Engineer: How does an antibody grip a helical surface where acidic side chains lie beside a histidine and a patch of arginines? That is the problem on this methylthioribose kinase from Bacillaceae.

The target is: MIQRFILLGEGYTDLYELFEIARTNQRRLLRLVQLDTVISGQKKSSLVVILQPAEPGKLMPLYLSLEGVYPPEEKETERYQLFEQLSHELDAPIHRLEVKPSADFNELELYFQYVIGVLRLNRFIPPLQ

The starting Fv is: VH: QVQLQESGPGLVKPSETLSLTCTVSGFSVSYAFLHWVRQAPGKGLEWLGVISPDRSTRYNTPFTSRLTISVDTSKNQFSLKLSSVTAADTAVYYCARGQGGKFDHWGQGTLVTVSS VL: EIVLTQSPDFQSVTPKEKVTITCRASQSVGSALHWYQQKPDQSPKLLIKHASELESGIPSRFSGSGSGTDFTLTINSLEAEDAATYYCQQGWSYLRTFGQGTKLEIK

Here is the predicted structure of the unmutated complex.
């Protein structure tokens, strides 16, 4: 089984696309994850939709909106309200984790390896065999 | 084994508050989406609302001003309060667990009659 | 609000025959359409999830199909214990809605 981040576009498009992926793939939904971090000096959250593999032993996609949203304790936003609405639509809890800023990493792939490691330690995704 | 069980008074006077509790076993209310659904005698099913693990709630439009759903994690229970009831609120009330947009487990239901 | 319209409202059916119940949504619900069986004085029981997936423990004579706005529940070779009211329910919107129900009786 391969666990891989799939980075979505930027801006509004990435959030809307992320939510549509979750809605249209409800049967395969494993987890909704909110990664609390710092982006451009601001406390913000990246959002992840994790799906079960389409076939056993294949790709487990982790769809990512990296630029994300403001968490509710920072300020109330329509974007976060849409994420909460998605959670209610899917009867799927939002799992929150704190992670290091992506800017602390020289390459985005190193950041992805780091975040996958954190997700495994918290049992949000299965460990590798 | 997952089980849900409704409890509360079977008779409520008009204008008063209908109050029900759902006792849950086999899973924790702390991590679940917990719904109330009702069925008037001889009628279909009507969704009332939901409470999420983060305690946010969503209510069906006609009930937004009258309905409160809450959770007691220490007792593994969640509750419904419906204020200002009328005879139109006479129904069997079900608690249910939501998963993936569907109701995979239901309580047995409890009849609440609104009458003088 | 997403309205679900079932057809027929009522059907009297001979045992061992095939029964088809339809559910039409007022807007697309993708595959987020679920079917329940409710026998008299009982709570609903989930039969079919996500339009076509059979819930664990449900007999294989039950099947579901459809996507978008048009959905079908099929009972192949009806049995006497299948006499009940059947409901469709959409999970696309957090505002859950049910069809009005289809009552099946055995001749």
């Amino acid at each position: 089984m391969i666990q891989r981040f799939i980075l979505l576009g930027e801006g509004y498009t990435d959030l809307y696309e992320l939510f549509e992926i979750a809605r249209t793939n409800q049967r395969r939904l494993l987890r909704l994850v909110q990664l609390d971090t710092v982006i451009s000096g601001q406390k913000k959250s990246s959002l992840v939709v994790i799906l079960q593999p389409a076939e056993p032993g294949k790709l487990m996609p982790l769809y990512l909106s990296l630029e994300g949203v403001y968490p509710p304790e920072e300020k109330e936003t329509e974007r976060y309200q849409l994420f909460e609405q998605l959670s209610h639509e899917l009867d799927a809890p939002i799992h929150r984790l704190e992670v290091k800023p992506s800017a602390d990493f020289n390459e985005l792939e190193l950041y992805f390896q780091y975040v996958i490691g954190v997700l495994r330690l918290n049992r949000f995704i299965p460990p590798l065999q | 084994q997952v089980q849900l069980q409704e409890s509360g008074p079977g008779l409520v006077k008009p204008s008063e508050t209908l109050s029900l509790t759902c006792t849950v076993s086999g899973f924790s209310v702390s991590y679940a989406f917990l719904h109330w659904v009702r069925q008037a005698p001889g009628k279909g099913l009507e969704w009332l609302g939901v409470i999420s693990p983060d305690r946010s709630t969503r209510y069906n439009t006609p009930f937004t001003s009258r309905l409160t759903i809450s959770v007691d994690t220490s007792k593994n229970q969640f509750s419904l309060k419906l204020s200002s009831v009328t005879a139109a609120d006479t129904a069997v009330y079900y608690c249910a667990r939501g998963q993936g947009g569907k109701f995979d487990h239901w309580g047995q239901g409890t009849l609440v009659t609104v009458s003088s | 609000e997403i309205v679900l319209t079932q057809s027929p409202d009522f059907q009297s059916v001979t045992p061992k025959e095939k029964v088809t119940i339809t559910c039409r949504a007022s807007q697309s619900v993708g595959s987020a359409l679920h079917w329940y069986q409710q026998k008299p004085d009982q709570s609903p029981k989930l039969l079919i999830k996500h339009a076509s997936e059979l819930e664990s423990g449900i007999p294989s004579r039950f099947s579901g199909s459809g996507s978008g706005t048009d959905f079908t529940l099929t009972i192949n070779s009806l049995e006497a214990e299948d006499a009940a009211t059947y409901y469709c329910q959409q999970g696309w919107s957090y505002l859950r809605t049910f069809g009005q129900g289809t009552k099946l009786e055995i001749k």

Analyst: The structures and the effects of each mutation are computed, not measured. Numbering runs sequentially along each chain. Initially, target D91 forms a salt bridge with light R96 and hydrogen bonds with heavy H35 and the heavy G101 backbone. Heavy F33 and light Y94 pack around target H88, while light E53 pairs with target R27.

Engineer: Does heavy D54S + heavy G98A + light W92Y make this a weaker binder?

Analyst: Not weaker; it is predicted to be stronger, and becomes the running best. Heavy S54 removes a negative charge near target E84, plausibly easing repulsion, and heavy S56 gains a hydrogen bond to that glutamate. Heavy A98 rests against target D91, which glycine only grazes. Light Y92 gives up the tryptophan's packing on target R23. Their separate contributions are unresolved.

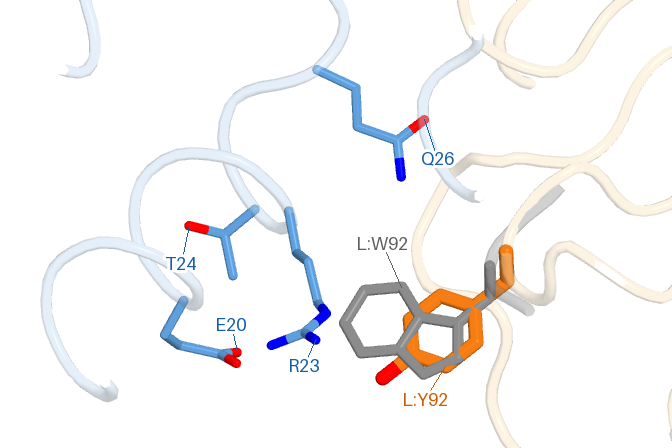
Light W92Y near target R23 and T24, with the old side chain gray, the new one orange and target residues blue. Only one of the repeated predictions is pictured each time, with dashes for its possible hydrogen bonds; the description keeps to bonds found in a majority of the models.

Engineer: Would heavy R58Q + heavy Q99H raise or lower binding relative to the running best?

Analyst: Lower it sharply, by prediction. In the running best, heavy R58 lies against target H88, and heavy Q99 brushes target L90 and D91. The shorter glutamine may lose the histidine contact, but the mutant has no reliable pose to confirm that.

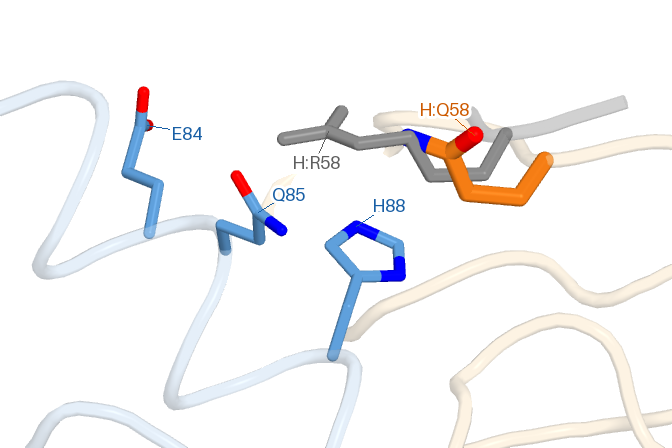
Heavy R58Q beside target E84, Q85 and H88.

Engineer: Predict the effect of light A32R + light E53T + light Y94T on complex formation.

Analyst: It is predicted to be strongly disfavoured, with no dependable arrangement of the partners. Threonine cannot reproduce light E53's salt bridge to target R27, and offers less surface than light Y94 to target Q85, H88 and E89. Light R32 also adds positive charge near the target's arginines. Any of these could contribute.

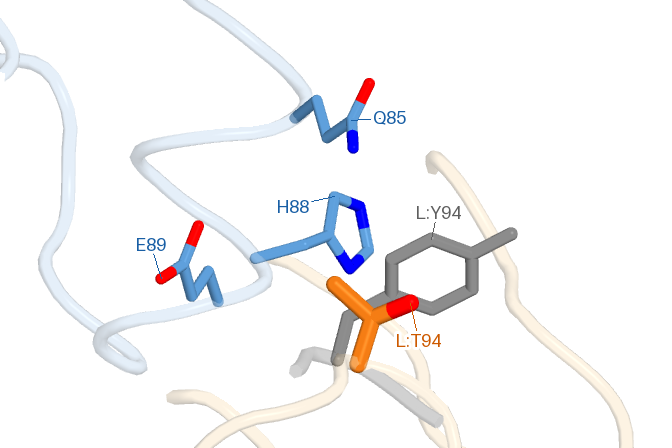
Light Y94T beside target Q85, H88 and E89.

Engineer: Does heavy R58Y + heavy Q99D + light R96K enhance affinity over the running best?

Analyst: No, predicted affinity is greatly diminished. Besides pairing with target D91, light R96 hydrogen-bonds to the backbone of target H88 and E89. Lysine keeps the charge but lacks the branched group that probably spans these partners. Heavy D99 also puts an acid near target D91, though the new contacts are uncertain.

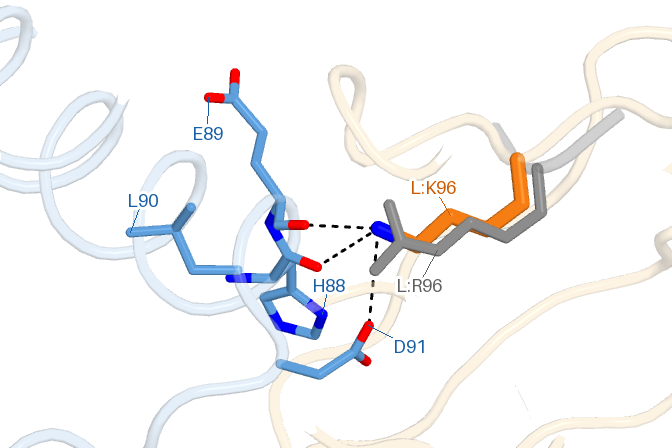
Light R96K with target H88, E89, L90 and D91.

Engineer: Is the binder weaker or stronger with heavy F33Y + light Y94N + light R96T?

Analyst: Much weaker in the prediction, with no settled pose. Heavy F33 nestles among target S87, H88, D91, A92 and P93, where an added hydroxyl might not fit. Yet losing the light chain's aromatic ring and salt bridge could be explanation enough.

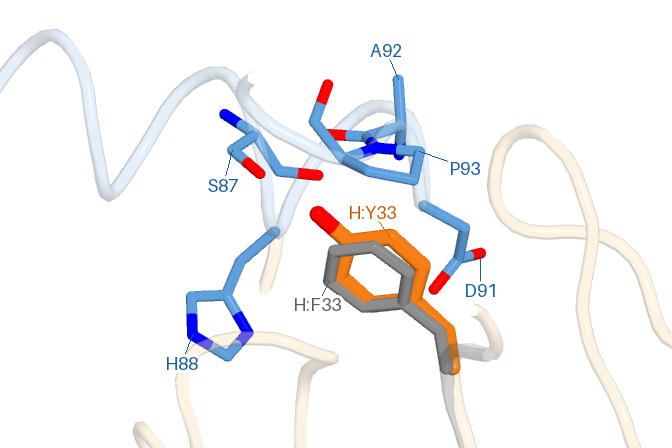
Heavy F33Y laid onto the earlier pose, among target S87, H88, D91, A92 and P93.

Engineer: Which way would heavy S54R + heavy S56N + light R96D move binding?

Analyst: It is expected to fall steeply, and the mutant cannot be placed reliably. Light D96 would face target D91 with a like charge, and heavy N56 may disturb the serine's hydrogen bonds to target E84 and H88. Any attraction between heavy R54 and target E84 apparently fails to compensate.

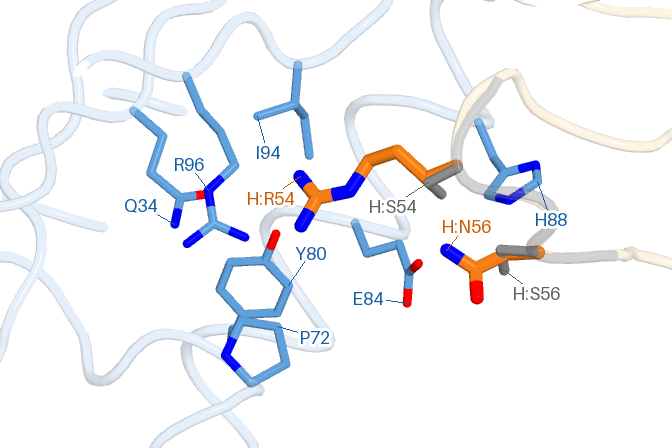
Heavy S56N + heavy S54R overlaid on the earlier pose, near target E84 and H88.

Engineer: What does heavy S52Q + heavy S54N + heavy S56H do to complex formation?

Analyst: It is predicted to be heavily disfavoured. These small CDR-H2 serines sit by target E84 and H88, with heavy S56 supplying the hydrogen bonds. Enlarging all three may crowd the helix, although no trustworthy structure emerges.

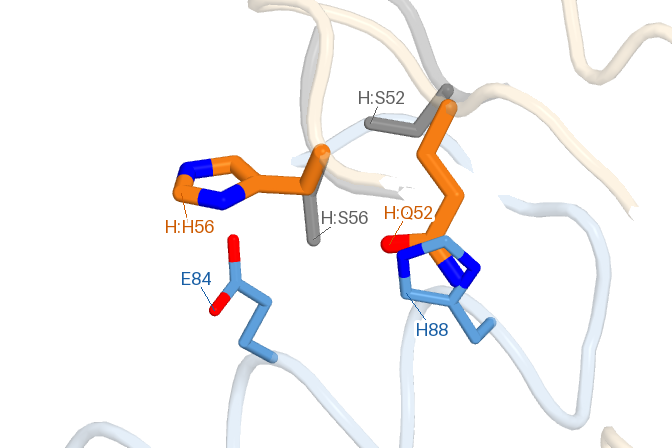
Heavy S56H + heavy S52Q laid onto the earlier pose, beside target E84 and H88.

Engineer: Does heavy S56N + light A32L + light Y94G show enhanced affinity?

Analyst: No, modelled affinity is far lower and the geometry unresolved. Glycine removes the ring covering target Q85, H88 and E89, while heavy S56's hydrogen bonds are again at risk. Light L32 adds bulk where alanine just reaches target Q26.

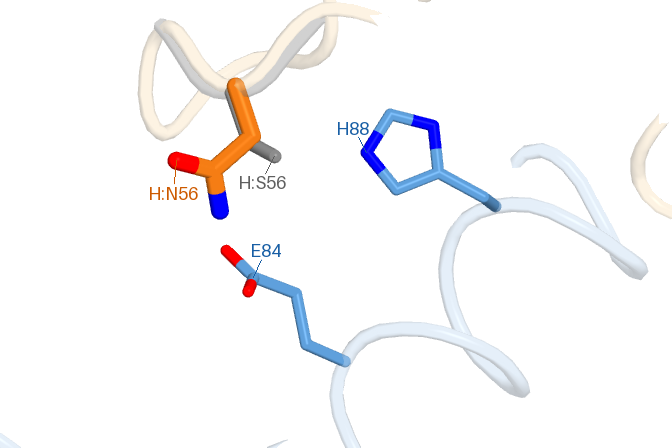
Heavy S56N superimposed on the earlier pose, with target E84 and H88.

Engineer: Can you tell me whether heavy S56Q + light Y92N + light R96Y weakens or strengthens the binder?

Analyst: It is predicted to weaken it greatly, leaving no convincing pose. Light Y92 only skims target E89, so likelier causes are losing light R96's charge pairing with target D91 and lengthening the hydrogen-bonding heavy S56.

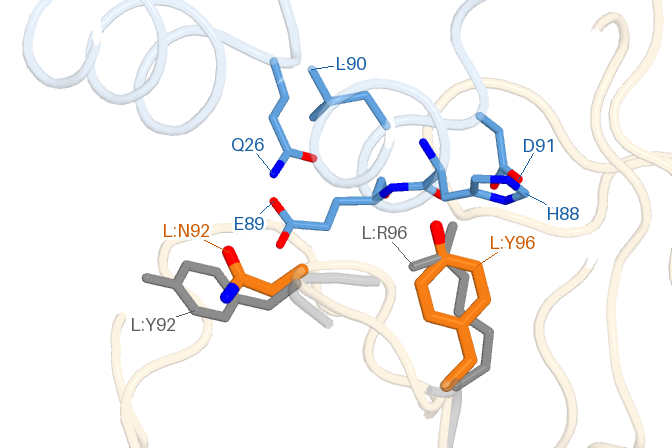
Light R96Y + light Y92N laid onto the earlier pose, near target Q26, H88, E89 and D91.

Engineer: Would heavy G100N + light Y94H raise or lower binding?

Analyst: Raise it, by prediction, making this the running best. Heavy N100 keeps the backbone hydrogen bond to target L90, and its amide adds one to the backbone of target L29. Light H94 still packs against target H88 and E89 and now hydrogen-bonds to target Q85, as does heavy R58. These gains may outweigh the lost bond between heavy S56 and target E84.

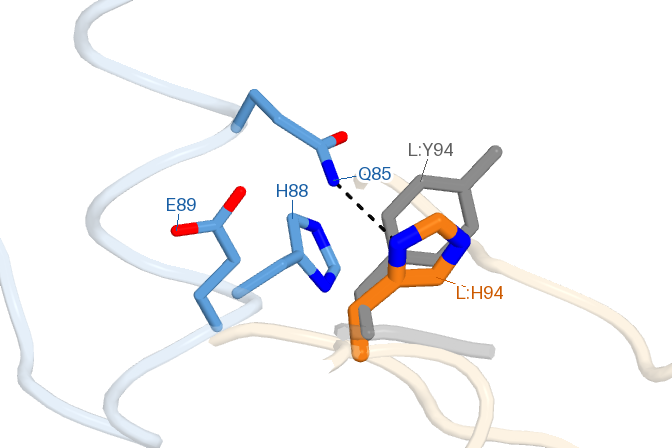
Light Y94H beside target Q85, H88 and E89.

Engineer: Predict how heavy A98G + light Y92W + light H94Y affects complex formation.

Analyst: It is predicted to be favoured, so this becomes the running best. All three restore starting residues. Light W92 lies against target R23 and T24, and light R96 gains packing on target E89. Light Y94 trades the hydrogen bond to target Q85 for packing, heavy R58 loses its bond there too, and heavy G98 only grazes target D91. Broader aromatic contact may account for the gain.

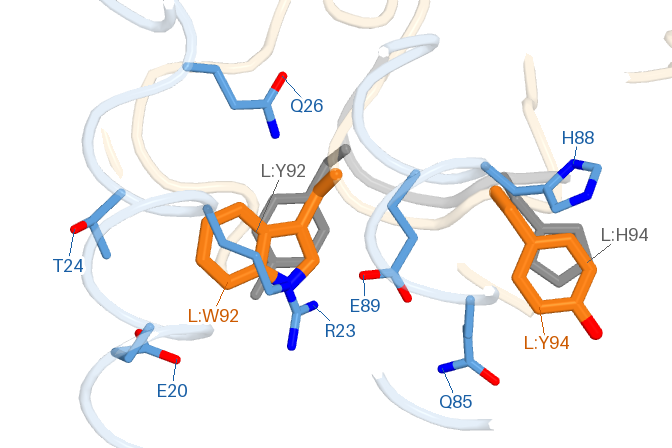
Light H94Y + light Y92W with target R23, T24, Q85, H88 and E89.

Engineer: Does light H50D + light Y94G enhance affinity over that running best?

Analyst: No, computed affinity drops a long way, with no credible pose. Aspartate might attract target R27, but it sacrifices light H50's ring packing on that arginine, while glycine strips away the tyrosine's contact with the other helix.

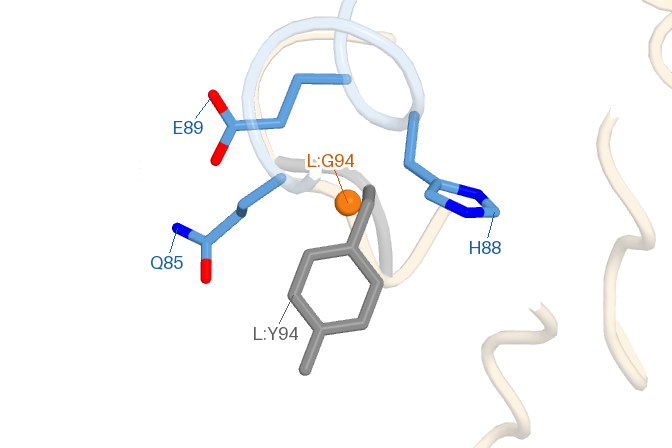
Light Y94G overlaid on the earlier pose, beside target Q85, H88 and E89.

Engineer: Does heavy F33S + light Y94K give a weaker or stronger binder?

Analyst: A far weaker one is predicted. Both rings against target H88 disappear. Serine is probably too small to replace phenylalanine, and lysine lacks a flat face, even if it could reach target E89. Where the mutant would sit is unclear.

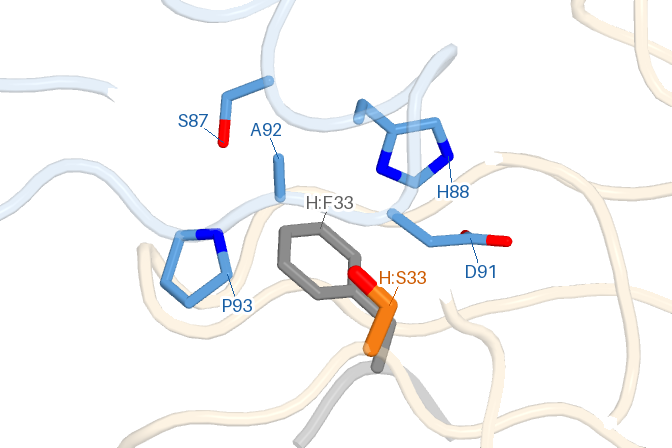
Heavy F33S among target S87, H88, D91, A92 and P93.

Engineer: Would binding rise or fall with heavy R58W + heavy Q99R + heavy G101E?

Analyst: It is expected to fall substantially, with no reliable complex to inspect. Heavy G101's backbone hydrogen-bonds to target D91, so glutamate could bring both crowding and repulsion. The bulkier heavy W58 and R99 may contribute as well.

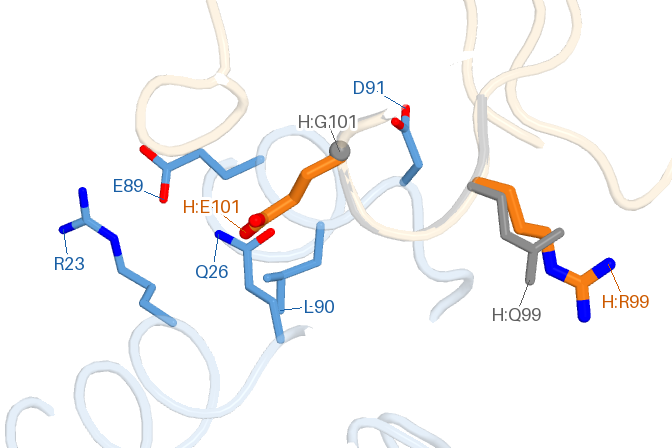
Heavy G101E + heavy Q99R laid onto the earlier pose, near target Q26, L90 and D91.

Engineer: What is predicted for complex formation with heavy Y31M + heavy S52Y + light Y94F?

Analyst: It is predicted to be strongly disfavoured. The pose shifts, and none of the new residues holds a steady contact. Heavy F33 loses target S87 and H88, and heavy P53 loses target P93. A tyrosine replacing heavy S52 beside target H88 may force the move, so light Y94's missing hydroxyl cannot be singled out.

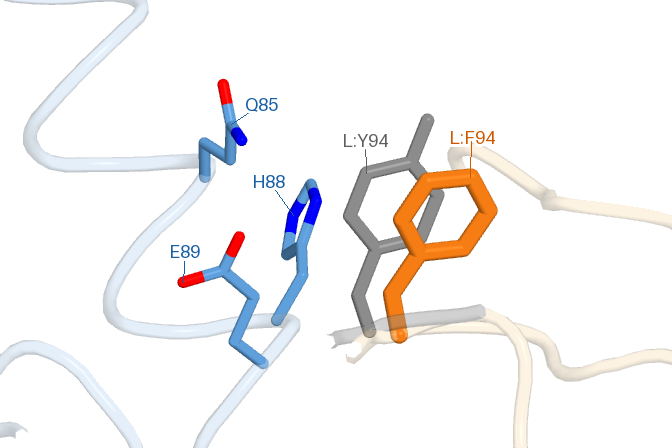
Light Y94F with target Q85, H88 and E89.

Engineer: Which design ranks highest overall?

Analyst: The one differing from the start only by heavy D54S + heavy G100N: VH: QVQLQESGPGLVKPSETLSLTCTVSGFSVSYAFLHWVRQAPGKGLEWLGVISPSRSTRYNTPFTSRLTISVDTSKNQFSLKLSSVTAADTAVYYCARGQNGKFDHWGQGTLVTVSS VL: EIVLTQSPDFQSVTPKEKVTITCRASQSVGSALHWYQQKPDQSPKLLIKHASELESGIPSRFSGSGSGTDFTLTINSLEAEDAATYYCQQGWSYLRTFGQGTKLEIK

It is predicted to bind far better than the start, with a confidently modelled interface, though neither mutation is assessed alone. Here heavy S56 hydrogen-bonds to target E84 and H88, and heavy N100's side chain reaches the backbone of target Q26 rather than L29.

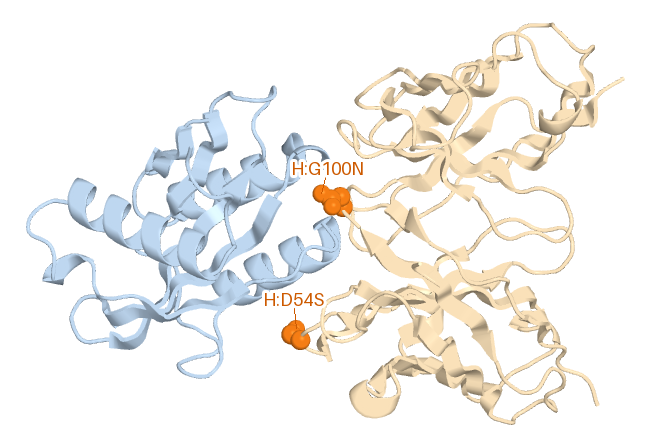
The whole final complex, target pale blue and binder pale orange, with side chains that differ from the start as orange spheres.

Engineer: So what does this target want from a binder?

Analyst: The predictions favour surrounding target D91 with an arginine at light 96, a histidine at heavy 35 and a glycine backbone at heavy 101. They favour rings at heavy 33 and light 94 around target H88, tryptophan at light 92 against target R23, and histidine at light 50 against target R27. Small serines suit CDR-H2, and an amide at heavy 100 can reach the target's backbone. They argue against acids near target E84 or D91, bulk at heavy 52 and 56, and stripping the central rings or arginine, with the caution that every mutant combines several mutations.